Editing a minibinder against a MarR family regulator

Target, a MarR family transcriptional regulator from Methanomicrobia: MNEEETPIQWIEDIDKIAALISFTYRSVQKHFAKELAPYHIGWGHFSILMSLYCQEGRSQDSLAQSRGFDKTMIAKSILKLEKEGIVYRITDPEDKRIKRLYLTEKGRKLKPEMRKIGFEMNSLLLKGFDSDELPSAIEIVRKIALNAAQL

Starting binder, 80 residues: SELSPAGKKLYNRVSFLVIHFGDKDALKDPEYRKKFDELFEELKEKVKDADEMSKEEQEKIAQEYLKKFLELLVEWYKKQ

The two are predicted to dock like this:
């Protein structure tokens, strides 16, 4: 009986959950860097776009909170998206300290391809799972993320 | 007419991914709902005898149909 090889076999210690998360993040980021290169954006920019496809007009602070960005990360990401002509900002008429993000026509036209890239990533990450496992697997990852949000 | 155990698991996994990570508005669109339903029925027939298939053959079918569902979803997005 032959032993099956896996790309993660060099990680021997199952109590190293942070190492597994780090490997997963780097692998996902590498994949997105490749898929998003034609659009001159990265994983963080993709994350912002996916939020805006759900709801435009969100404040810069709301986007940072919902996507786990600090102030520097969100500011740099938005500037890149503006430079690429994908988003624009409007100062809130009621509070000049608030910037709200909107999609340009170019940004809206990217939605089909961005949704495609996102769907493909989720399908790849869940390859080989039993259908009965899928809700539990997603919930487990969600709980880990919620704990990470408290750090 | 009933799916084999492996066929049921394969069908349910693909169905879960499409429903969970797809778009509910696409599934509610009358024109596209019919197209999605036809793909689901085609998949069901394709995996009917999945117990007689290798794991590699099963996964190849899953990837084939996820690609078909994705192409239909992208088509719907472009028409919005």
């Amino acid at each position: 009986m032959n032993e099956e090889e896996t790309p993660i076999q060099w990680i021997e210690d199952i109590d190293k959950i942070a190492a597994l998360i780090s490997f997963t993040y780097r692998s996902v980021q590498k994949h997105f860097a490749k898929e998003l290169a034609p659009y001159h954006i990265g994983w963080g920019h993709f994350s912002i776009l996916m939020s805006l496809y759900c709801q435009e007009g969100r404040s810069q602070d709301s986007l940072a909170q919902s996507r786990g960005f600090d102030k520097t990360m969100i500011a740099k990401s938005i500037l890149k998206l503006e430079k690429e002509g994908i988003v624009y900002r409007i100062t809130d008429p009621e509070d000049k300290r608030i910037k709200r993000l909107y999609l340009t026509e170019k940004g809206r036209k990217l939605k089909p391809e961005m949704r495609k890239i996102g769907f493909e990533m989720n399908s790849l990450l869940l390859k080989g799972f039993d259908s009965d496992e899928l809700p539990s697997a997603i919930e487990i990852v969600r709980k880990i993320a919620l704990n990470a949000a408290q750090l | 007419s009933e799916l084999s155990p492996a066929g049921k698991k394969l069908y349910n996994r693909v169905s879960f991914l499409v429903i969970h990570f797809g778009d509910k508005d696409a599934l509610k669109d009358p024109e596209y709902r019919k197209k999605f339903d036809e793909l689901f029925e085609e998949l069901k027939e394709k995996v009917k005898d999945a117990d007689e298939m290798s794991k590699e053959e099963q996964e190849k079918i899953a990837q084939e149909y996820l690609k078909k569902f994705l192409e239909l979803l992208v088509e719907w997005y472009k028409k919005q």

The site runs from Lys111 to Arg142 of the target and is helical except for a loop from Lys127 to Asp130. The binder faces it mainly with helices 1 and 4. Below, residues numbered 111 or higher are the target's, and those up to 80 are the binder's. All structures and outcomes come from computation, not experiment. Each mutant is built on and compared with the baseline, the best design so far, which is initially the starting binder.

1. Q: Lys9 grazes Asp130 and Ser131, and Leu70 rests on Lys116, Phe119 and Glu120. What would you expect Lys9Val with Leu70Ala to do to binding strength, if anything? A: Probably nothing, so the baseline stays. Val9 still brushes Asp130, while Ala70 keeps only Phe119. The lost contacts seem to matter little, unless the edits offset each other.

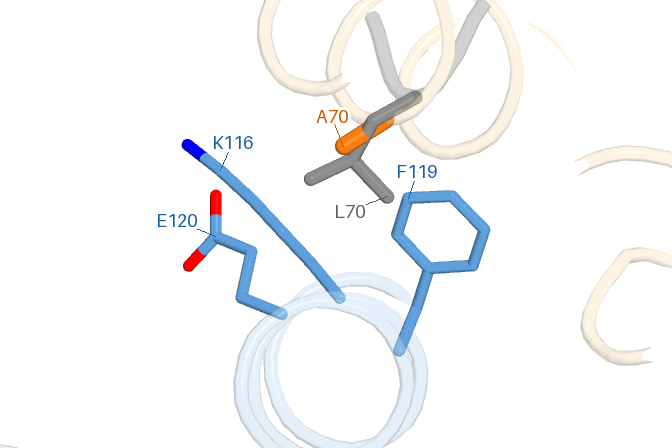
Leu70Ala beside Lys116, Phe119 and Glu120, with the old side chain gray, the new one orange and target residues blue. Throughout, dashed lines are the polar contacts of just the one model drawn; only those that persist from model to model count as bonds in the text.

2. Q: Phe16 lies against Leu134, Pro135 and Ile138, Leu17 against Leu126, and Lys78 against Pro112. In which direction do Phe16Met, Leu17Val and Lys78Ile together shift predicted affinity? A: Sharply downward. No reliable bound structure emerges. Losing a ring and shortening its neighbor may undermine the hydrophobic face of helix 1, but no single edit can be blamed.

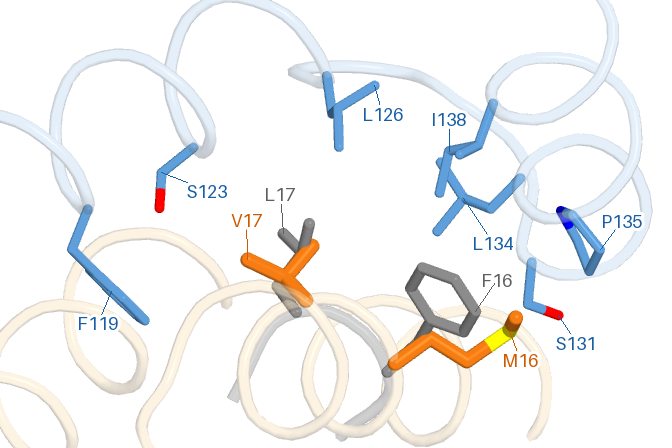
Phe16Met and Leu17Val near Leu126, Leu134, Pro135 and Ile138.

3. Q: His20 contacts Ile138. Is His20Tyr a predicted gain, loss or neutral change for binding? A: Neutral, and it is not kept. Tyrosine also lies on Ile138, so one ring apparently does the job of the other here.

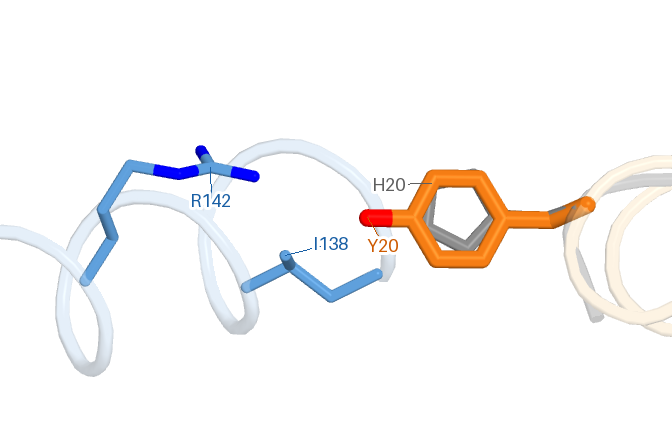
His20Tyr with Ile138 and Arg142.

4. Q: Leu17 touches Leu126. Were the binder to carry Leu17Met, how would it fare? A: Likely better than the baseline, which it replaces. Met17 keeps Leu126 and also reaches Ser123, suggesting that a longer, flexible side chain fills this space more fully. Meanwhile Arg13 trades its hydrogen bond to the Phe129 backbone for contact with Lys127.

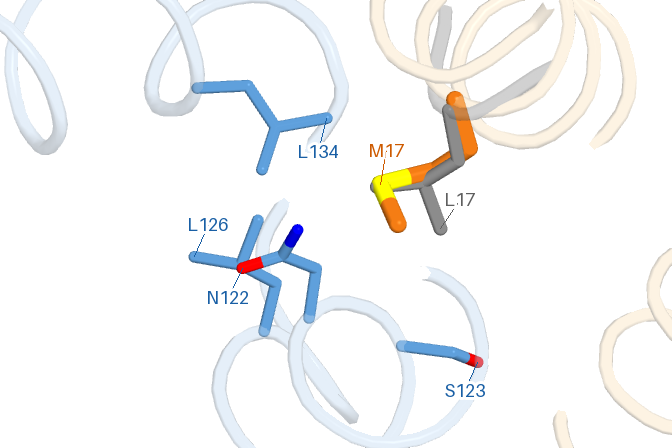
Leu17Met among Asn122, Ser123, Leu126 and Leu134.

5. Q: Arg13 leans on Lys127 and Ser131, and Phe16 on Leu134, Pro135 and Ile138. Which is predicted to bind more tightly, the Arg13Glu, Phe16Tyr mutant or the baseline? A: The baseline. Glu13 contacts Ser131 and Asp130, bringing negative charges together, while Tyr16 keeps the old ring's partners. Repulsion is a plausible cause, though the added hydroxyl could also cost something.

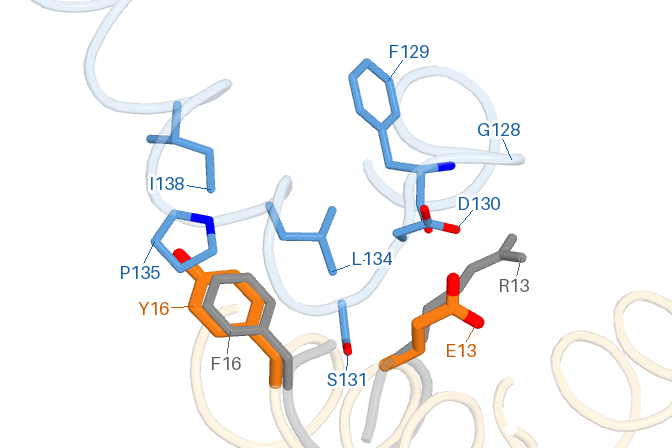
Arg13Glu and Phe16Tyr near Asp130, Ser131, Leu134, Pro135 and Ile138.

6. Q: Lys9 skims Asp130 and Ser131. Phe21 nestles against Phe119, Asn122 and Leu126, with its backbone hydrogen-bonded to Arg115. What should Lys9His with Phe21Thr do to binding? A: Probably weaken it greatly. The complex can no longer be modelled with confidence. Since Lys9 is peripheral, suspicion falls on replacing the large ring with a small polar group.

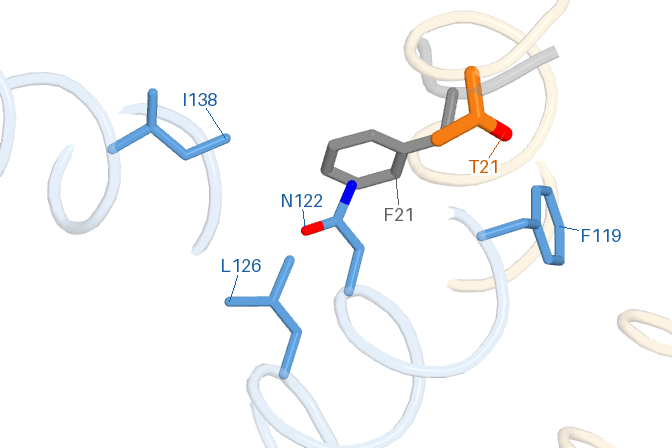
Phe21Thr with Phe119, Asn122, Leu126 and Ile138.

7. Q: Phe16 covers Leu134, Pro135 and Ile138. Which way does Phe16Leu move predicted affinity? A: Downward. Leu16 touches Ser131, Leu134 and Pro135 but misses Ile138. Met17 picks up Leu134 and Glu59 bonds to the Gly128 backbone, yet these apparently cannot make up for the ring's broader coverage.

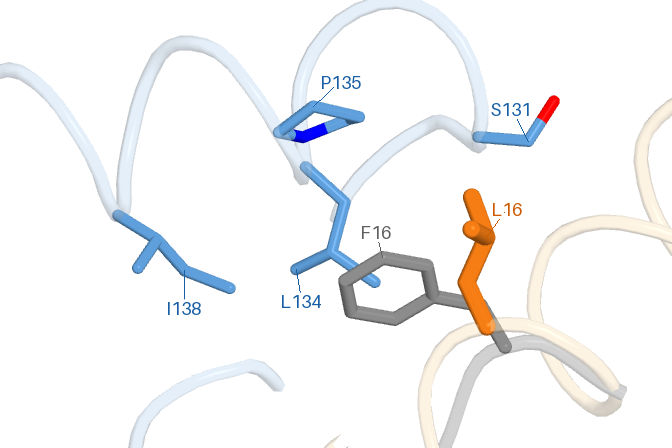
Phe16Leu beside Ser131, Leu134, Pro135 and Ile138.

8. Q: Phe21 contacts Phe119, Asn122 and Leu126, and Leu66 meets Phe119 from helix 4. Would you label Phe21Met with Leu66Ile a gain, a loss or neutral? A: A large predicted loss, with no dependable binding arrangement. Both replacements are hydrophobic, so shape around Phe119 probably matters as well as greasiness. Their separate effects are unknown.

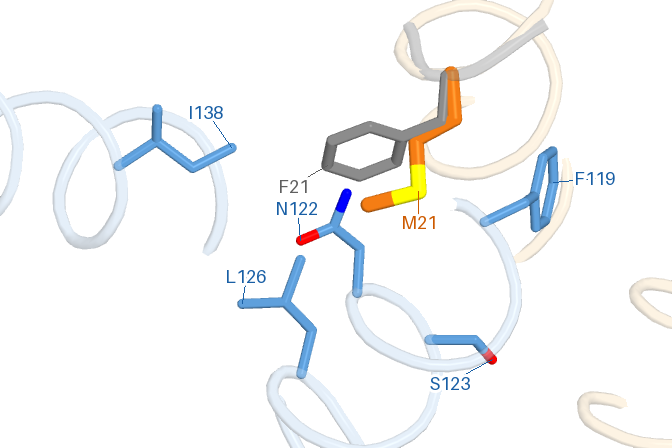
Phe21Met near Phe119, Asn122, Ser123 and Leu126.

9. Q: Leu70 touches Lys116, Phe119 and Glu120. Tyr77 lies along Lys111, Pro112 and Arg115, hydrogen-bonding to the last. How would a binder with Leu70Ile and Tyr77Lys fare? A: Likely worse than the baseline. Ile70 loses Glu120, Lys77 packs only against Pro112, and Lys78 slips off that proline. Lys77 also brings positive charge near Arg115, which may outweigh new bonds from Arg13 to the Phe129 backbone and Gln63 to the Ser123 backbone.

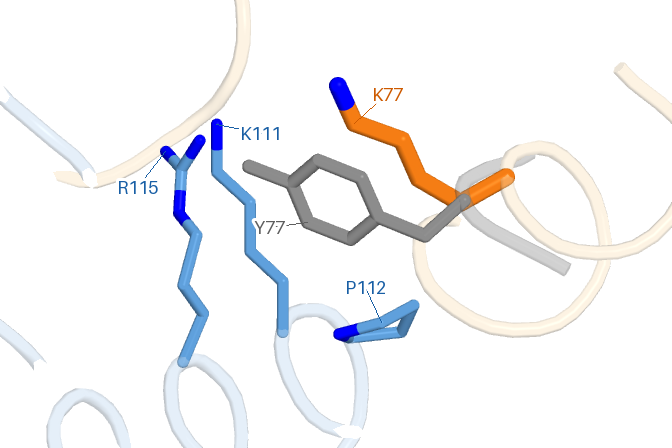
Tyr77Lys with Lys111, Pro112 and Arg115.

10. Q: Leu66 rests on Phe119. Which should bind more tightly, Leu66Ala or the baseline? A: The baseline is predicted to. Ala66 still touches Phe119, but a methyl group presumably covers too little of the ring. Lys78 also loses Pro112.

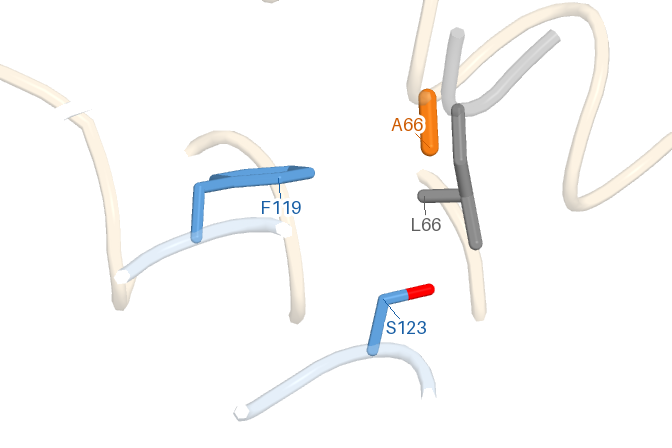
Leu66Ala beside Phe119 and Ser123.

11. Q: Phe21 sits against Phe119, Asn122 and Leu126 and makes a backbone bond to Arg115. What do you expect of Phe21Ser? A: It probably weakens binding. Ser21 keeps Phe119 and hydrogen-bonds to Asn122, but Leu126 and the Arg115 bond are lost, as is the contact of Lys78 with Pro112. A small polar group seems a poor exchange for the ring's packing.

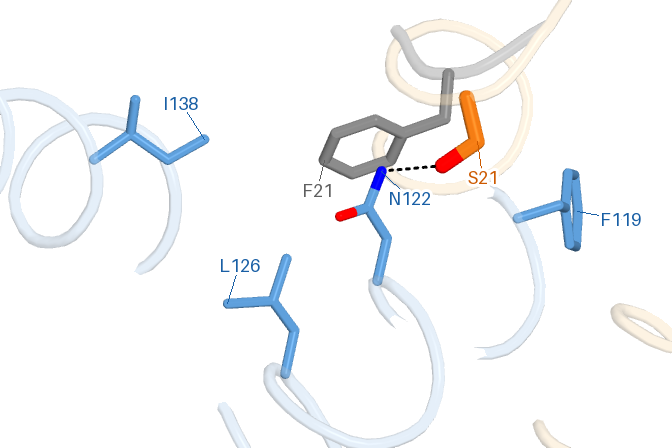
Phe21Ser with Phe119, Asn122, Leu126 and Ile138.

12. Q: Arg13 contacts Lys127 and Ser131, while Tyr77 spans Lys111, Pro112 and Arg115, with a hydrogen bond to the arginine. In which direction do Arg13Lys and Tyr77Leu shift affinity? A: Predicted affinity rises sharply, and this mutant becomes the baseline. Lys13 keeps Ser131 and bonds to the backbones of Leu126 and Phe129, while Glu59 bonds to that of Gly128. Leu77 lies on Pro112 and Arg115 without a hydrogen bond. Lysine's compact amine may suit the backbone carbonyls, and leucine the nonpolar atoms of its neighbors, but the credit cannot be divided.

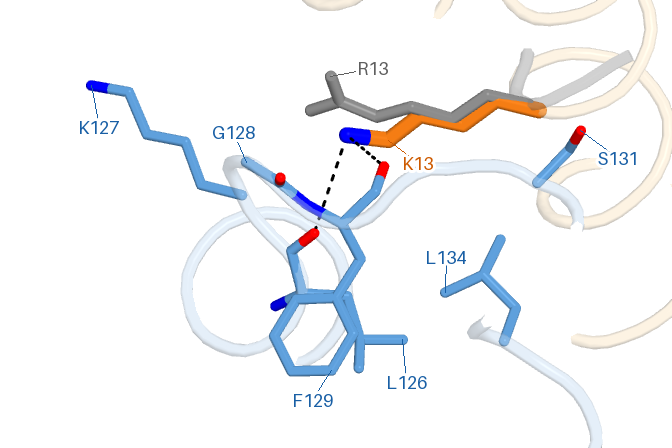
Arg13Lys near Leu126, Lys127, Gly128, Phe129 and Ser131.

13. Q: Asp23, in the loop after helix 1, forms a salt bridge with Arg115. Is Asp23Asn a gain, a loss or neutral? A: A large predicted loss. Asn23 hardly reaches Arg115. The two side chains are nearly the same size, so the negative charge is very likely what counts.

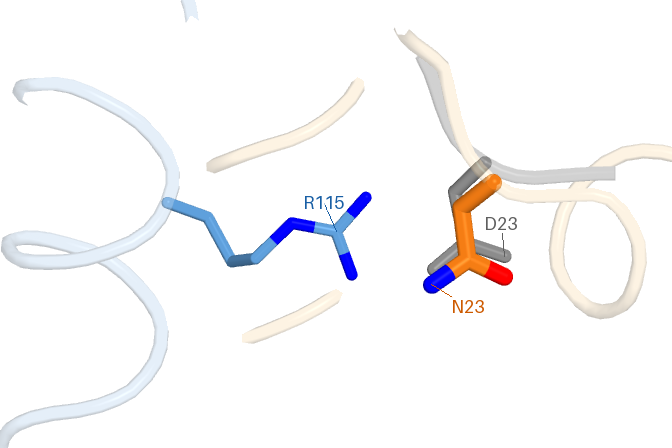
Asp23Asn with Arg115.

14. Q: The backbone of Gly22 hydrogen-bonds to Arg115, beside the Asp23 salt bridge. How would the binder fare with Gly22Arg and Asp23Trp? A: Likely far worse, and no trustworthy complex is found. The edits remove the acid and add bulk and positive charge near Arg115. The loop may also need glycine's backbone freedom.

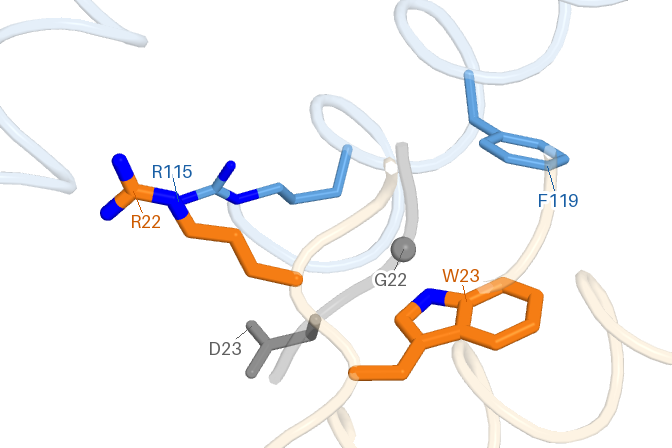
Gly22Arg and Asp23Trp near Arg115 and Phe119.

15. Q: Lys9 brushes Asp130, Ser131 and Asp132; Phe21 contacts Phe119, Asn122 and Leu126; Leu70 contacts Lys116, Phe119 and Glu120. Does the baseline or the Lys9Arg, Phe21Gln, Leu70Tyr mutant bind more tightly? A: The baseline, by a wide predicted margin. Arg9 only grazes Ser131. Gln21 bonds to Asn122 and, through its backbone, to Arg115, while Tyr70 bonds to Glu120. However, position 21 loses Leu126, Lys13 its bond to the Leu126 backbone, and Gln63 its bond to Ser123. New polar contacts again seem unable to replace the ring, though the edits are not separated.

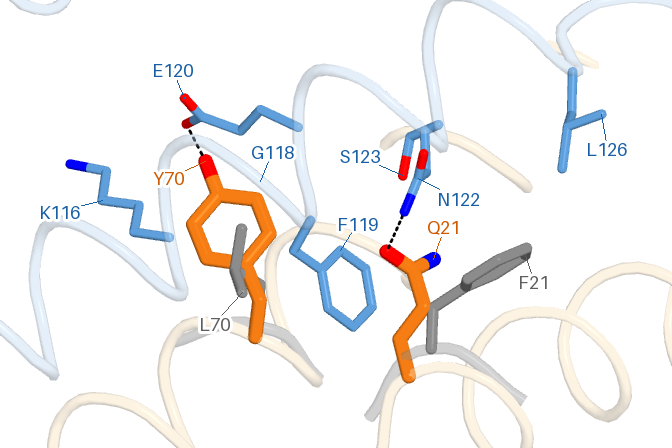
Phe21Gln and Leu70Tyr among Lys116, Phe119, Glu120, Asn122 and Leu126.

16. Q: Leu66 and Leu70 both touch Phe119, and Leu70 also meets Lys116 and Glu120. What would Leu66Ile with Leu70Phe do to binding? A: Probably weaken it. Both keep their partners, Phe70 adds Arg115, and the Phe21 backbone bonds to Arg115, while Lys13 loses its bond to Leu126. The contacts do not clearly explain the decline.

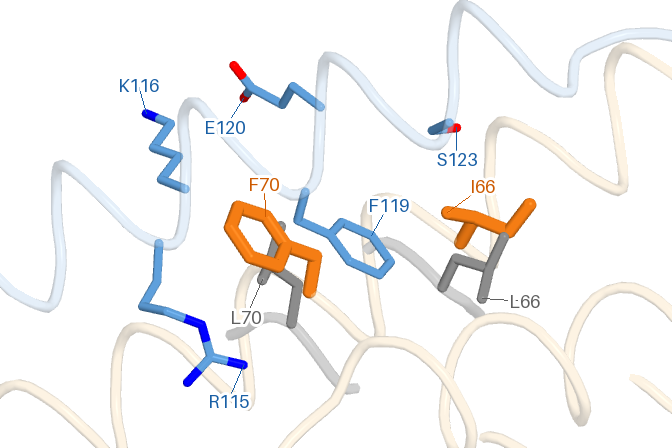
Leu66Ile and Leu70Phe with Arg115, Lys116, Phe119 and Glu120.

17. Q: His20 now only grazes Ile138, Leu66 rests on Phe119, and Leu73 has no consistent target contact. Which way do His20Tyr, Leu66Glu and Leu73Ile move predicted affinity? A: Upward, and all are carried into a new baseline. Tyr20 lies on Ile138 and hydrogen-bonds to Arg142. Glu66 keeps Phe119 and bonds to Ser123, while Ile73 stays clear of the target. Lys13 gains Leu134 but loses its Phe129 bond. Adding hydrogen bonds while preserving packing may explain the gain, although His20Tyr alone was neutral on an earlier baseline and no edit is isolated here.

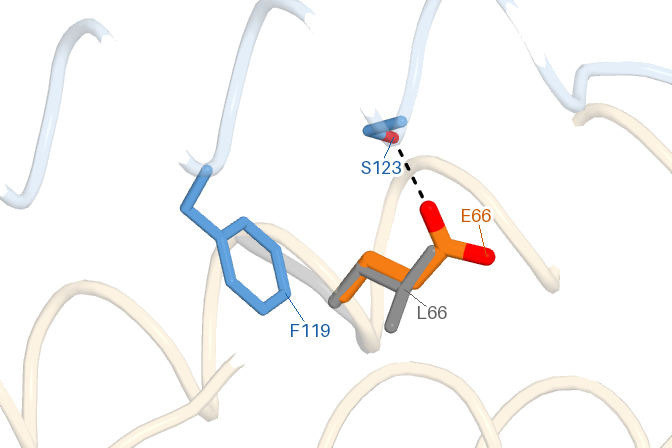
Leu66Glu beside Phe119 and Ser123.

18. Q: Tyr20 engages Ile138 and Arg142, Glu59 engages Lys127 and the Gly128 backbone, and Glu66 engages Phe119 and Ser123. Do Tyr20Glu, Glu59Gln and Glu66Arg amount to a gain, a loss or neither? A: A large predicted loss. Glu20 scarcely touches Ile138, Gln59 makes no lasting contact, and Arg66 only skims its partners. Lys13 regains its Phe129 bond but gives up Leu126 and Leu134, and Met17 loses contact with Asn122. The damage is probably shared.

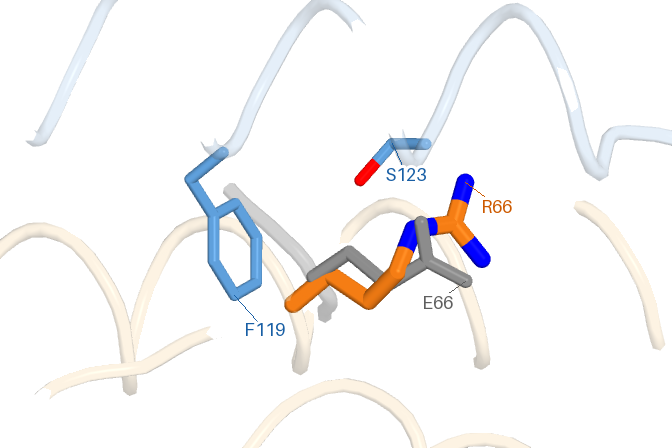
Glu66Arg with Phe119 and Ser123.

19. Q: Leu77 lies against Lys111, Pro112 and Arg115. How would a binder carrying Leu77His fare? A: Likely far worse than the baseline. His77 keeps Pro112 and Arg115 but loses Lys111, and Gln63 no longer bonds to Ser123. A polar ring may suit this spot less well than leucine, though the contact changes look modest for so large a drop.

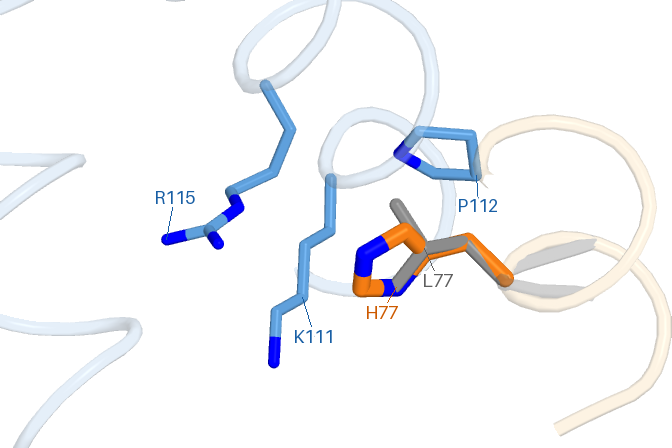
Leu77His near Lys111, Pro112 and Arg115.

The best design overall is mutant 17, which carries Arg13Lys, Leu17Met, His20Tyr, Leu66Glu, Leu73Ile and Tyr77Leu. Its interface is modelled with confidence, and it is predicted to bind far better than the starting binder.

Final sequence: SELSPAGKKLYNKVSFMVIYFGDKDALKDPEYRKKFDELFEELKEKVKDADEMSKEEQEKIAQEYEKKFLELIVEWLKKQ

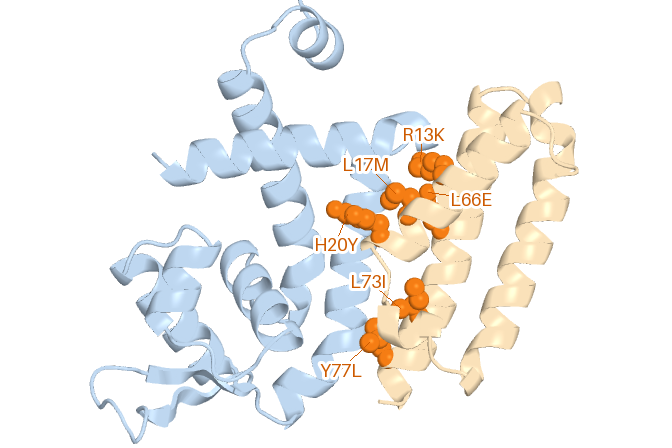
The whole final complex, with the target pale blue, the binder pale orange and side chains that differ from the start as orange spheres.

For this target, the predictions favor a hydrophobic face on helix 1: Phe16 over Leu134, Pro135 and Ile138, Phe21 against Phe119 and Leu126, and a long, flexible Met17 reaching Asn122, Ser123 and Leu126. They strongly favor a negative charge at binder position 23 to pair with Arg115, which the Gly22 backbone also holds.

With less certainty, because these residues changed in groups, they favor Lys13 and Glu59 bonding to the target backbone around the loop, and side chains that both pack and hydrogen-bond, namely Tyr20 at Ile138 and Arg142 and Glu66 at Phe119 and Ser123. Position 77 does best with nonpolar leucine against Pro112 and its neighbors. Positions 9 and 70 tolerated smaller residues together, and enlarging 70 brought no evident benefit.

The predictions argue against giving up the rings at 16 or 21, neutralizing Asp23, trimming 66 to alanine or putting histidine at 77. They also suggest avoiding an acid near the target's Asp130 or a positive charge near its Arg115.